The target is a rhodanese-like domain-containing protein from a Bdellovibrionales bacterium: MSKVSFQSLSQNPHYKDVSDISPEEVWLKKDELYLVDVRGEDEYFGELGHVAGAKLIVLDTLENHLQSLPQNLPVVFICRSGMRSAKASQLAIEAGLTNTYNMMGGMICWNAHSLETEA

The starting design is a 64-residue minibinder: SRPLTKEEKKEVIDMALRIYYIIMRIIRILKERFGGGERDERFERLADIVADIFDELLERVARQ

Predicted structure:
């Protein structure tokens, strides 16, 4: 199991078992993380861009892909504003994937903080 | 009205996210007190409505 320490760790306001981390920390540690973008394909390739290297797994299909996610890296779920990815994180936890996190504020916050995007 | 500066957009987005998180915490507290579990349909629908409103708000601010 990979040991990554998070300084921005906080409890998700809606799903009590979900852990939130900031976009800035995701950026700083991205080489140590497995990133999953759960938005639609049109959003992934859309105006907000996506995080380089993030795998697109649309939320509606995520349950079919949970067992293919790595267990040796922290898995970080990303969406537009953090709600869909919080749901994704909750689903992963219910499936037994305990090293999972939600990126708070999503790609909107990522862009507002001028973090690098790929189109 | 005038376009927002880049810094003003960041400040408004950050504030809106804080308000969103407060509202989501209130919904969770209500769900814990009156709901039938973590994914109680009534409270999940309410959370979805709030999330959709904030998604639209944040997009409009970002495009200012």
């Amino acid at each position: 199991m990979s040991k990554v320490s998070f300084q921005s760790l906080s409890q998700n306001p809606h799903y009590k078992d979900v852990s939130d981390i900031s976009p800035e920390e995701v950026w700083l540690k991205k080489d140590e993380l497995y990133l999953v973008d759960v938005r639609g394909e049109d959003e992934y390739f859309g105006e907000l861009g996506h995080v380089a290297g993030a795998k697109l797994i649309v939320l509606d299909t995520l349950e079919n892909h949970l067992q293919s996610l790595p267990q040796n890296l922290p898995v970080v779920f990303i969406c537009r504003s953090g709600m869909r990815s919080a749901k994704a994180s909750q689903l992963a936890i219910e499936a037994g994937l305990t090293n999972t996190y939600n990126m708070m504020g999503g790609m909107i916050c990522w862009n507002a903080h001028s973090l690098e995007t790929e189109a | 009205s005038r376009p927002l500066t880049k810094e003003e957009k960041k400040e408004v987005i950050d504030m809106a996210l804080r308000i969103y998180y407060i509202i989501m915490r209130i919904i969770r507290i209500l769900k814990e007190r009156f709901g039938g579990g973590e994914r109680d349909e009534r409270f999940e629908r309410l959370a979805d409505i709030v999330a959709d409103i904030f998604d639209e708000l944040l997009e409009r601010v970002a495009r200012q």

The site on the target combines a loop around P13 and H14, a patch formed by R80, S81 and M83, and a helical surface running from I108 to H113. The binder covers it with two helices. On the first, I13 and L17 lie against the target's helical surface, while Y21, M24 and R28 meet the loop. The second runs from the target's H14 past M83 to R80.

All structures and binding effects described here are computed predictions, with no experimental measurement behind them. Each mutant is made from, and compared with, the best design so far, called the current lead.

## Mutant 1: L17K+Y21R+R63I

With L17K+Y21R+R63I, the modelled interaction gets weaker. In the starting binder, L17 rests on the target's G105 and C109, Y21 contacts its P13, M104 and D20, and R63 forms a salt bridge with its E47. The mutant cannot be placed reliably, so its contacts are unknown. Charges at largely nonpolar contacts may be costly, but the edits cannot be judged separately here.

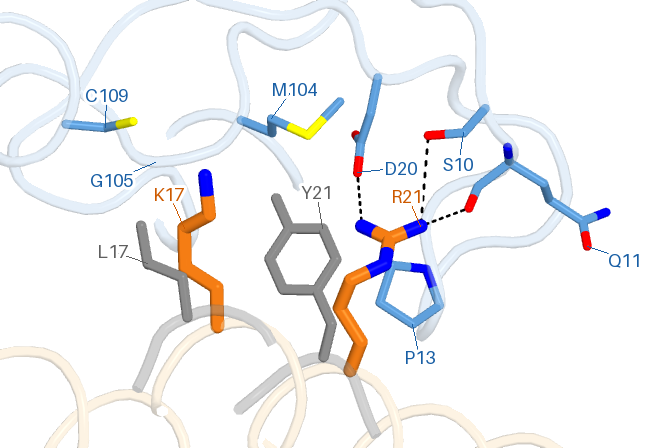
Y21R and L17K near target P13, D20, M104, G105 and C109, with old side chains in gray, new ones in orange and target residues in blue. In every panel, a dashed line is a polar contact in that particular model; the text follows the consensus of the predictions, so the two can differ.

## Mutant 2: L17I+R28I+L58I

L17I+R28I+L58I is predicted to diminish binding. Isoleucine cannot make the hydrogen bonds that binder R28 offers the target's Q11 and N12 backbone. It also branches closer to the backbone than leucine, which could disturb packing against target C109 and I108. With no dependable pose, these remain possibilities, and the starting design is still the current lead.

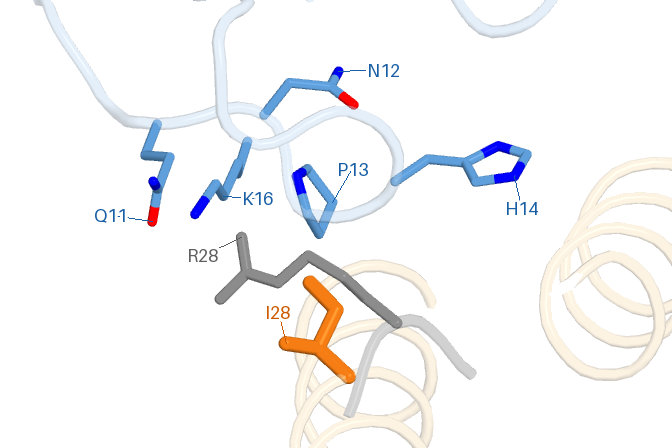
R28I beside the target loop from Q11 to K16.

## Mutant 3: A47L

A47L brings a large predicted gain. The alanine sat against target H14, yet the leucine only grazes it, and the binder settles into a different pose. Binder K10 now reaches target A112, Y20 meets P13, and R28 hydrogen-bonds to the H14 backbone, while binder E44 loses its bonds to H14 and Y15. The benefit therefore seems to come from reseating the binder more than from direct leucine contact. A47L is carried forward.

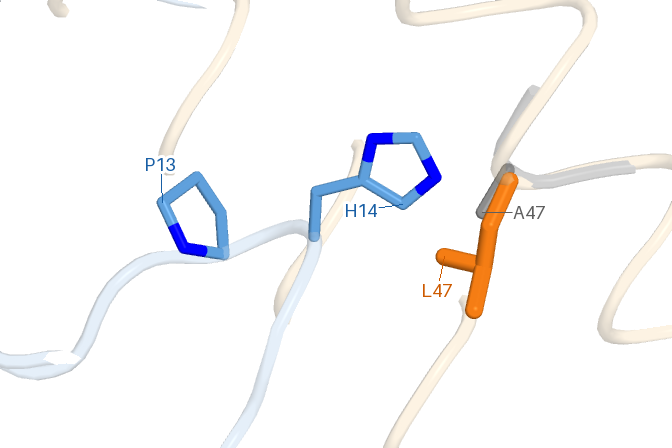
A47L near target P13 and H14, with the old binder laid onto the new pose.

## Mutant 4: Y21R

When Y21R is made alone, the modelled interface deteriorates sharply. The arginine keeps contact with target P13, forms a salt bridge with D20 and hydrogen-bonds to S10, but gives up the tyrosine's packing on M104. The pose moves, and binder K10 and Y20 lose their new contacts. A flat aromatic ring probably suits this partly nonpolar spot better than a flexible, charged chain, even one that finds a partner.

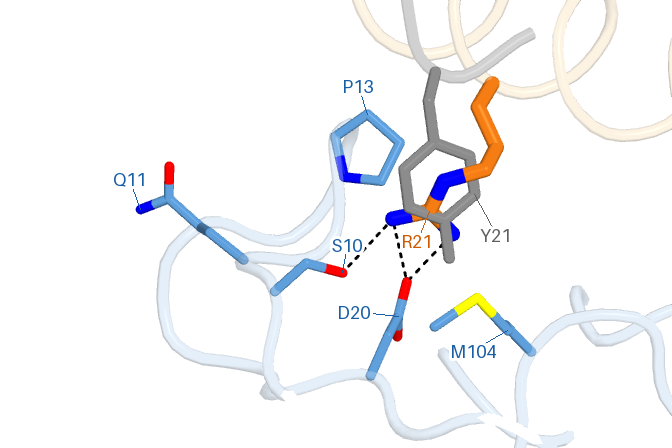
Y21R among target S10, Q11, P13, D20 and M104.

## Mutant 5: A51D

A51D is predicted to boost binding. Alanine hardly reaches the target's H14 and M83, whereas aspartate packs against both and hydrogen-bonds to H14, replacing binder D48 as its partner. Binder L47 also closes on H14, and L58 on I108. The somewhat larger side chain plausibly gives a closer fit, and this mutant becomes the current lead.

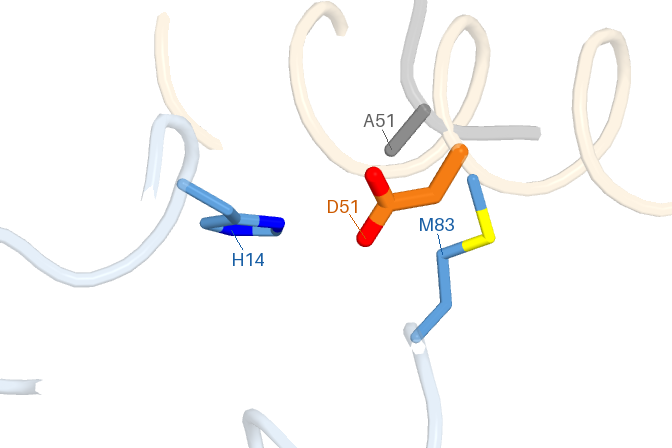
A51D with target H14 and M83.

## Mutant 6: K10L

K10L results in a predicted loss. Like lysine, leucine lies against the target's A112 and H113. Nearby, however, binder D14 loses its hydrogen bond to H113, and I13 and L17 come away from C109. The branched side chain may seat this end of the helix less well than the slender lysine.

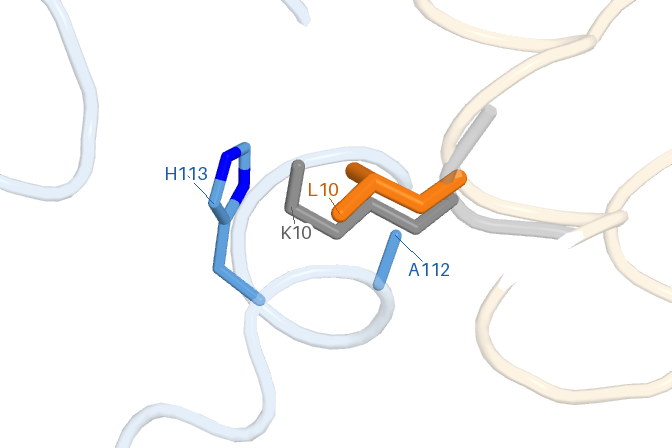
K10L against target A112 and H113.

## Mutant 7: L58P

The modelled interaction gets much weaker with L58P. Proline still touches target I108, but binder A62 no longer does, and I13 leaves C109. Proline lacks a backbone amide hydrogen and tends to bend helices, so local distortion is a likely cause.

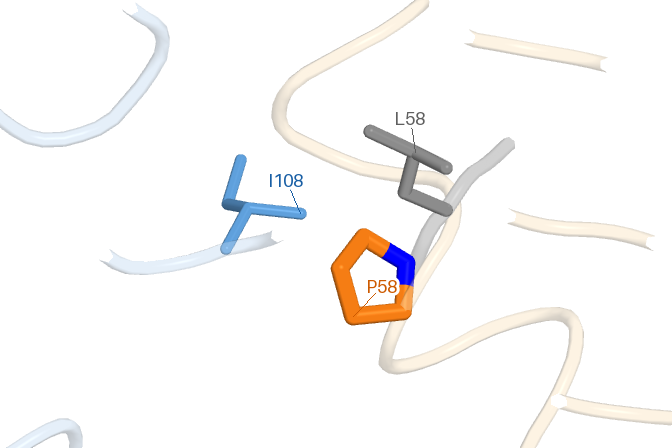
L58P at target I108, with the old binder laid onto the new pose.

## Mutant 8: E32D

E32D leaves predicted binding essentially unchanged. Neither acid has a lasting contact with the target, so shortening this side chain has little to disturb.

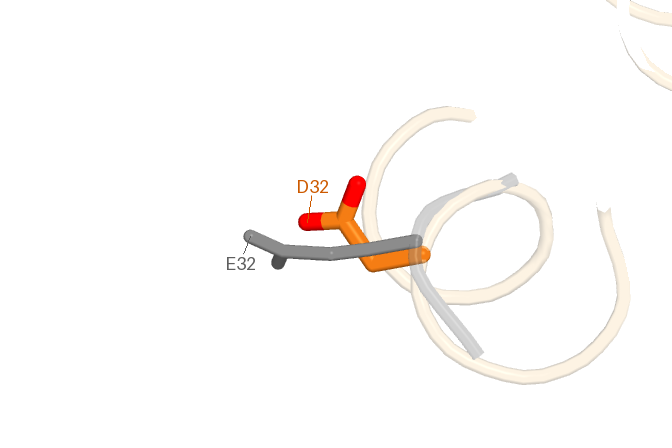
E32D, with no target residue close enough to be drawn.

## Mutant 9: D48N

D48N makes no clear difference to the modelled interface. Both residues only brush target H14. Binder E44 gains a hydrogen bond to that histidine, while R28 loses one to the target's N12 backbone. The charge at position 48 appears dispensable, and the current lead stays.

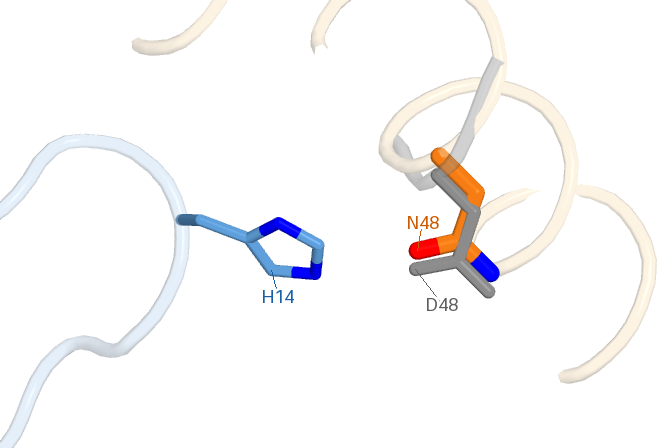
D48N beside target H14.

## Mutant 10: D51P

After D51P, the modelled interaction is about as strong as before. Proline packs on target H14 but loses the aspartate's hydrogen bond and its contact with M83. Binder D48 resumes bonding to H14, perhaps compensating. The aspartate's own bond is thus not essential, and filling space beside H14 may be what both residues do better than alanine. The contacts do not explain why the helix tolerates proline here. D51 is retained.

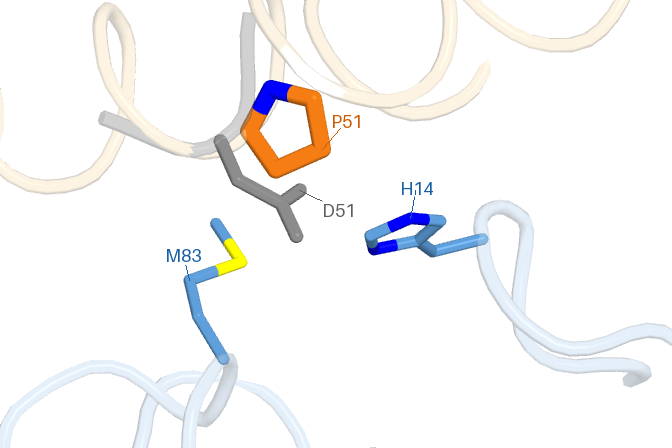
D51P near target H14 and M83.

## Mutant 11: L47M

L47M yields neither a predicted gain nor a loss. Methionine lies against target H14 as leucine does, and added polar contacts from binder E44 and R63 bring no net benefit. Either sizeable nonpolar side chain seems adequate, and leucine stays.

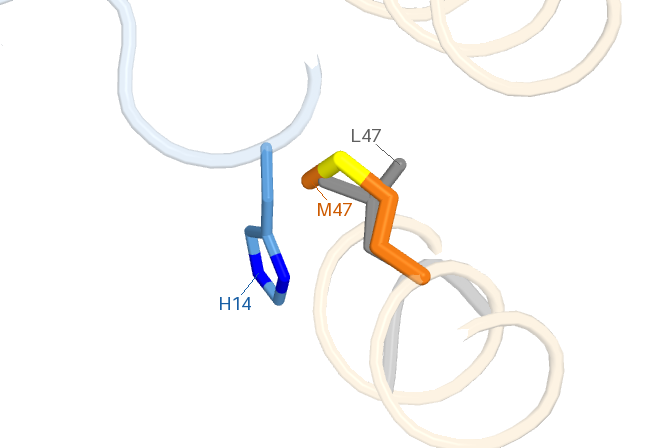
L47M against target H14.

## Mutant 12: F54L

F54L causes a large predicted loss. Leucine actually contacts target M83 more than phenylalanine does, and binder R28 loses its bond to the target's N12 backbone, a change that was harmless with D48N. The contacts therefore do not account for the result. The ring may instead support the packing between the binder's own helices.

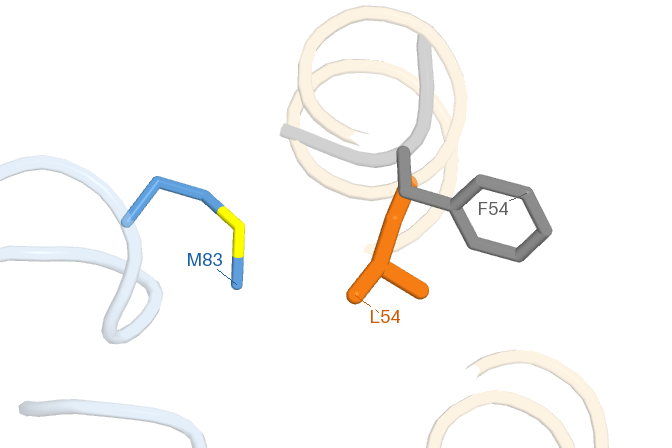
F54L next to target M83.

## Mutant 13: M24A+R28Q+E59Y

With M24A+R28Q+E59Y, the modelled interface improves. Binder A24 keeps the methionine's contact with target P13 but not with H14. Q28 hydrogen-bonds to the H14 backbone, where arginine bonded to the backbone of N12 and P13. Y59 trades the glutamate's salt bridge with target R80 for packing against R80, I108 and E47, plus a hydrogen bond to the last of these.

Smaller residues may accommodate the loop more easily, and tyrosine offers a broad surface with a polar tip, but no one edit can be given the credit. All three pass into the current lead.

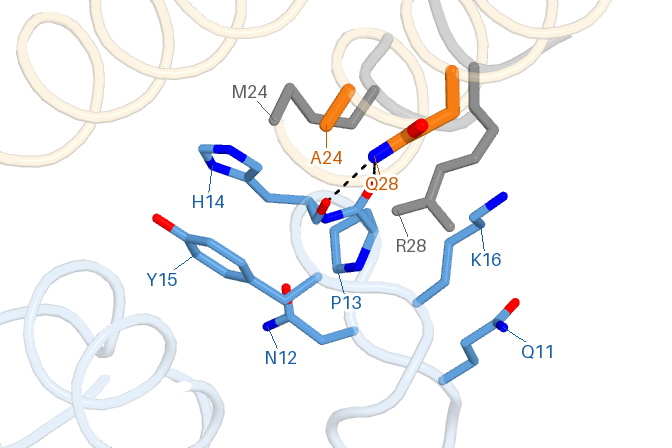
R28Q and M24A along the target loop from Q11 to K16.

## Mutant 14: R42Q

Predicted binding holds steady with R42Q. Neither side chain engages the target consistently, and binder Y59 loses its packing on target E47 at no evident cost.

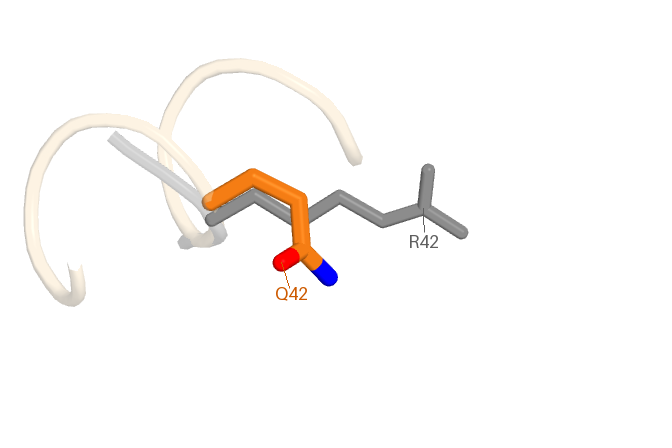
R42Q, with no target residue near enough to show.

## Mutant 15: R18A

R18A has little effect on the modelled interaction. Although it lies next to the binder's interface residue L17, position 18 has no persistent target contact as arginine or alanine, which probably explains its tolerance.

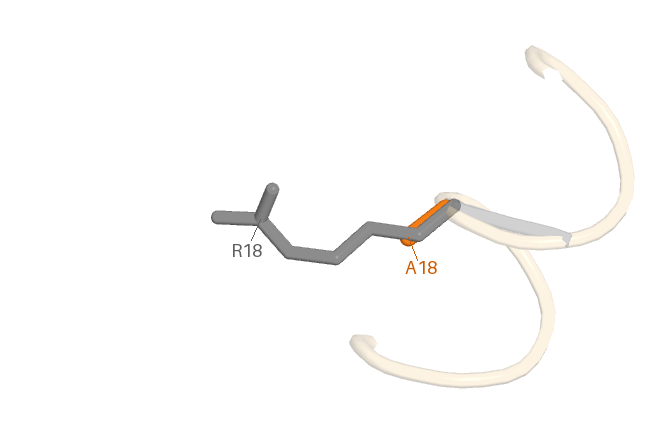
R18A, with no target residue within drawing range.

## Mutant 16: K6R

K6R leaves the modelled interface about as good as it was. Arginine hydrogen-bonds to target S114, which lysine scarcely reaches, and binder Y59 shifts its packing from the target's E47 to L48. A bond at the rim, competing with water, may be worth little. The edit is not kept.

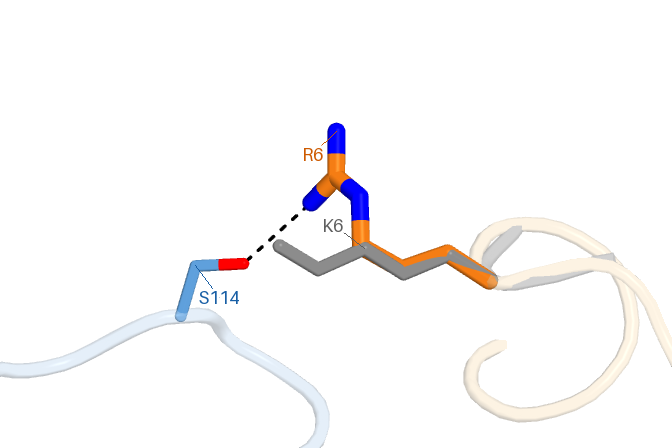
K6R with target S114.

## Mutant 17: E32D

On the current lead, E32D again produces no appreciable predicted change. This time the aspartate forms a salt bridge with target K16, which glutamate only skims, and binder Q28 also packs against K16. An exposed ion pair may barely repay the cost of shedding water, and E32 remains.

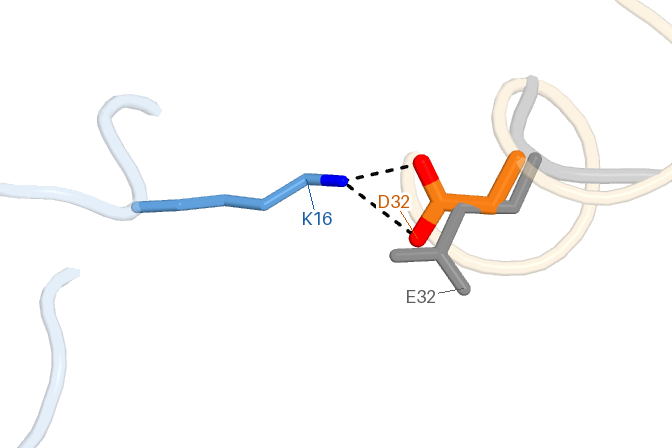
E32D with target K16.

## What the target wants from a binder

The best design overall is mutant 13, which carries M24A+R28Q+A47L+A51D+E59Y. Its interface is modelled with confidence, and its predicted binding is far stronger than that of the starting design: SRPLTKEEKKEVIDMALRIYYIIARIIQILKERFGGGERDERFERLLDIVDDIFDELLYRVARQ

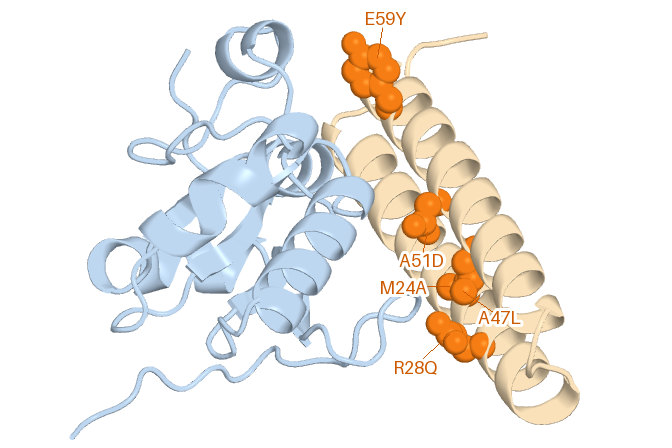
The final complex, with the target in pale blue, the binder in pale orange and side chains that differ from the start as orange spheres.

The predictions favor nonpolar contact along the target's G105 to A112 surface, supplied by binder I13, L17, L58 and A62, with K10 and D14 meeting target H113. At target P13 they favor aromatic packing, provided by binder Y20 and Y21, the latter also bonding to target D20. Around target H14, they favor leucine or methionine at binder position 47 and a compact residue larger than alanine at 51, such as aspartate, with binder E44 as a further polar partner. Binder D55 pairs with target R80 and S81. A small residue at 24, glutamine at 28 and tyrosine at 59 are supported as a set.

The predictions argue against arginine at binder position 21, leucine at 10 or 54, and proline at 58, as well as the combinations L17K+Y21R+R63I and L17I+R28I+L58I. The edits tried at binder positions 6, 18, 32, 42 and 48 change little, even when they add a hydrogen bond or salt bridge. For this target, how the two helices sit on the site appears to matter more than extra polar contacts at its edge.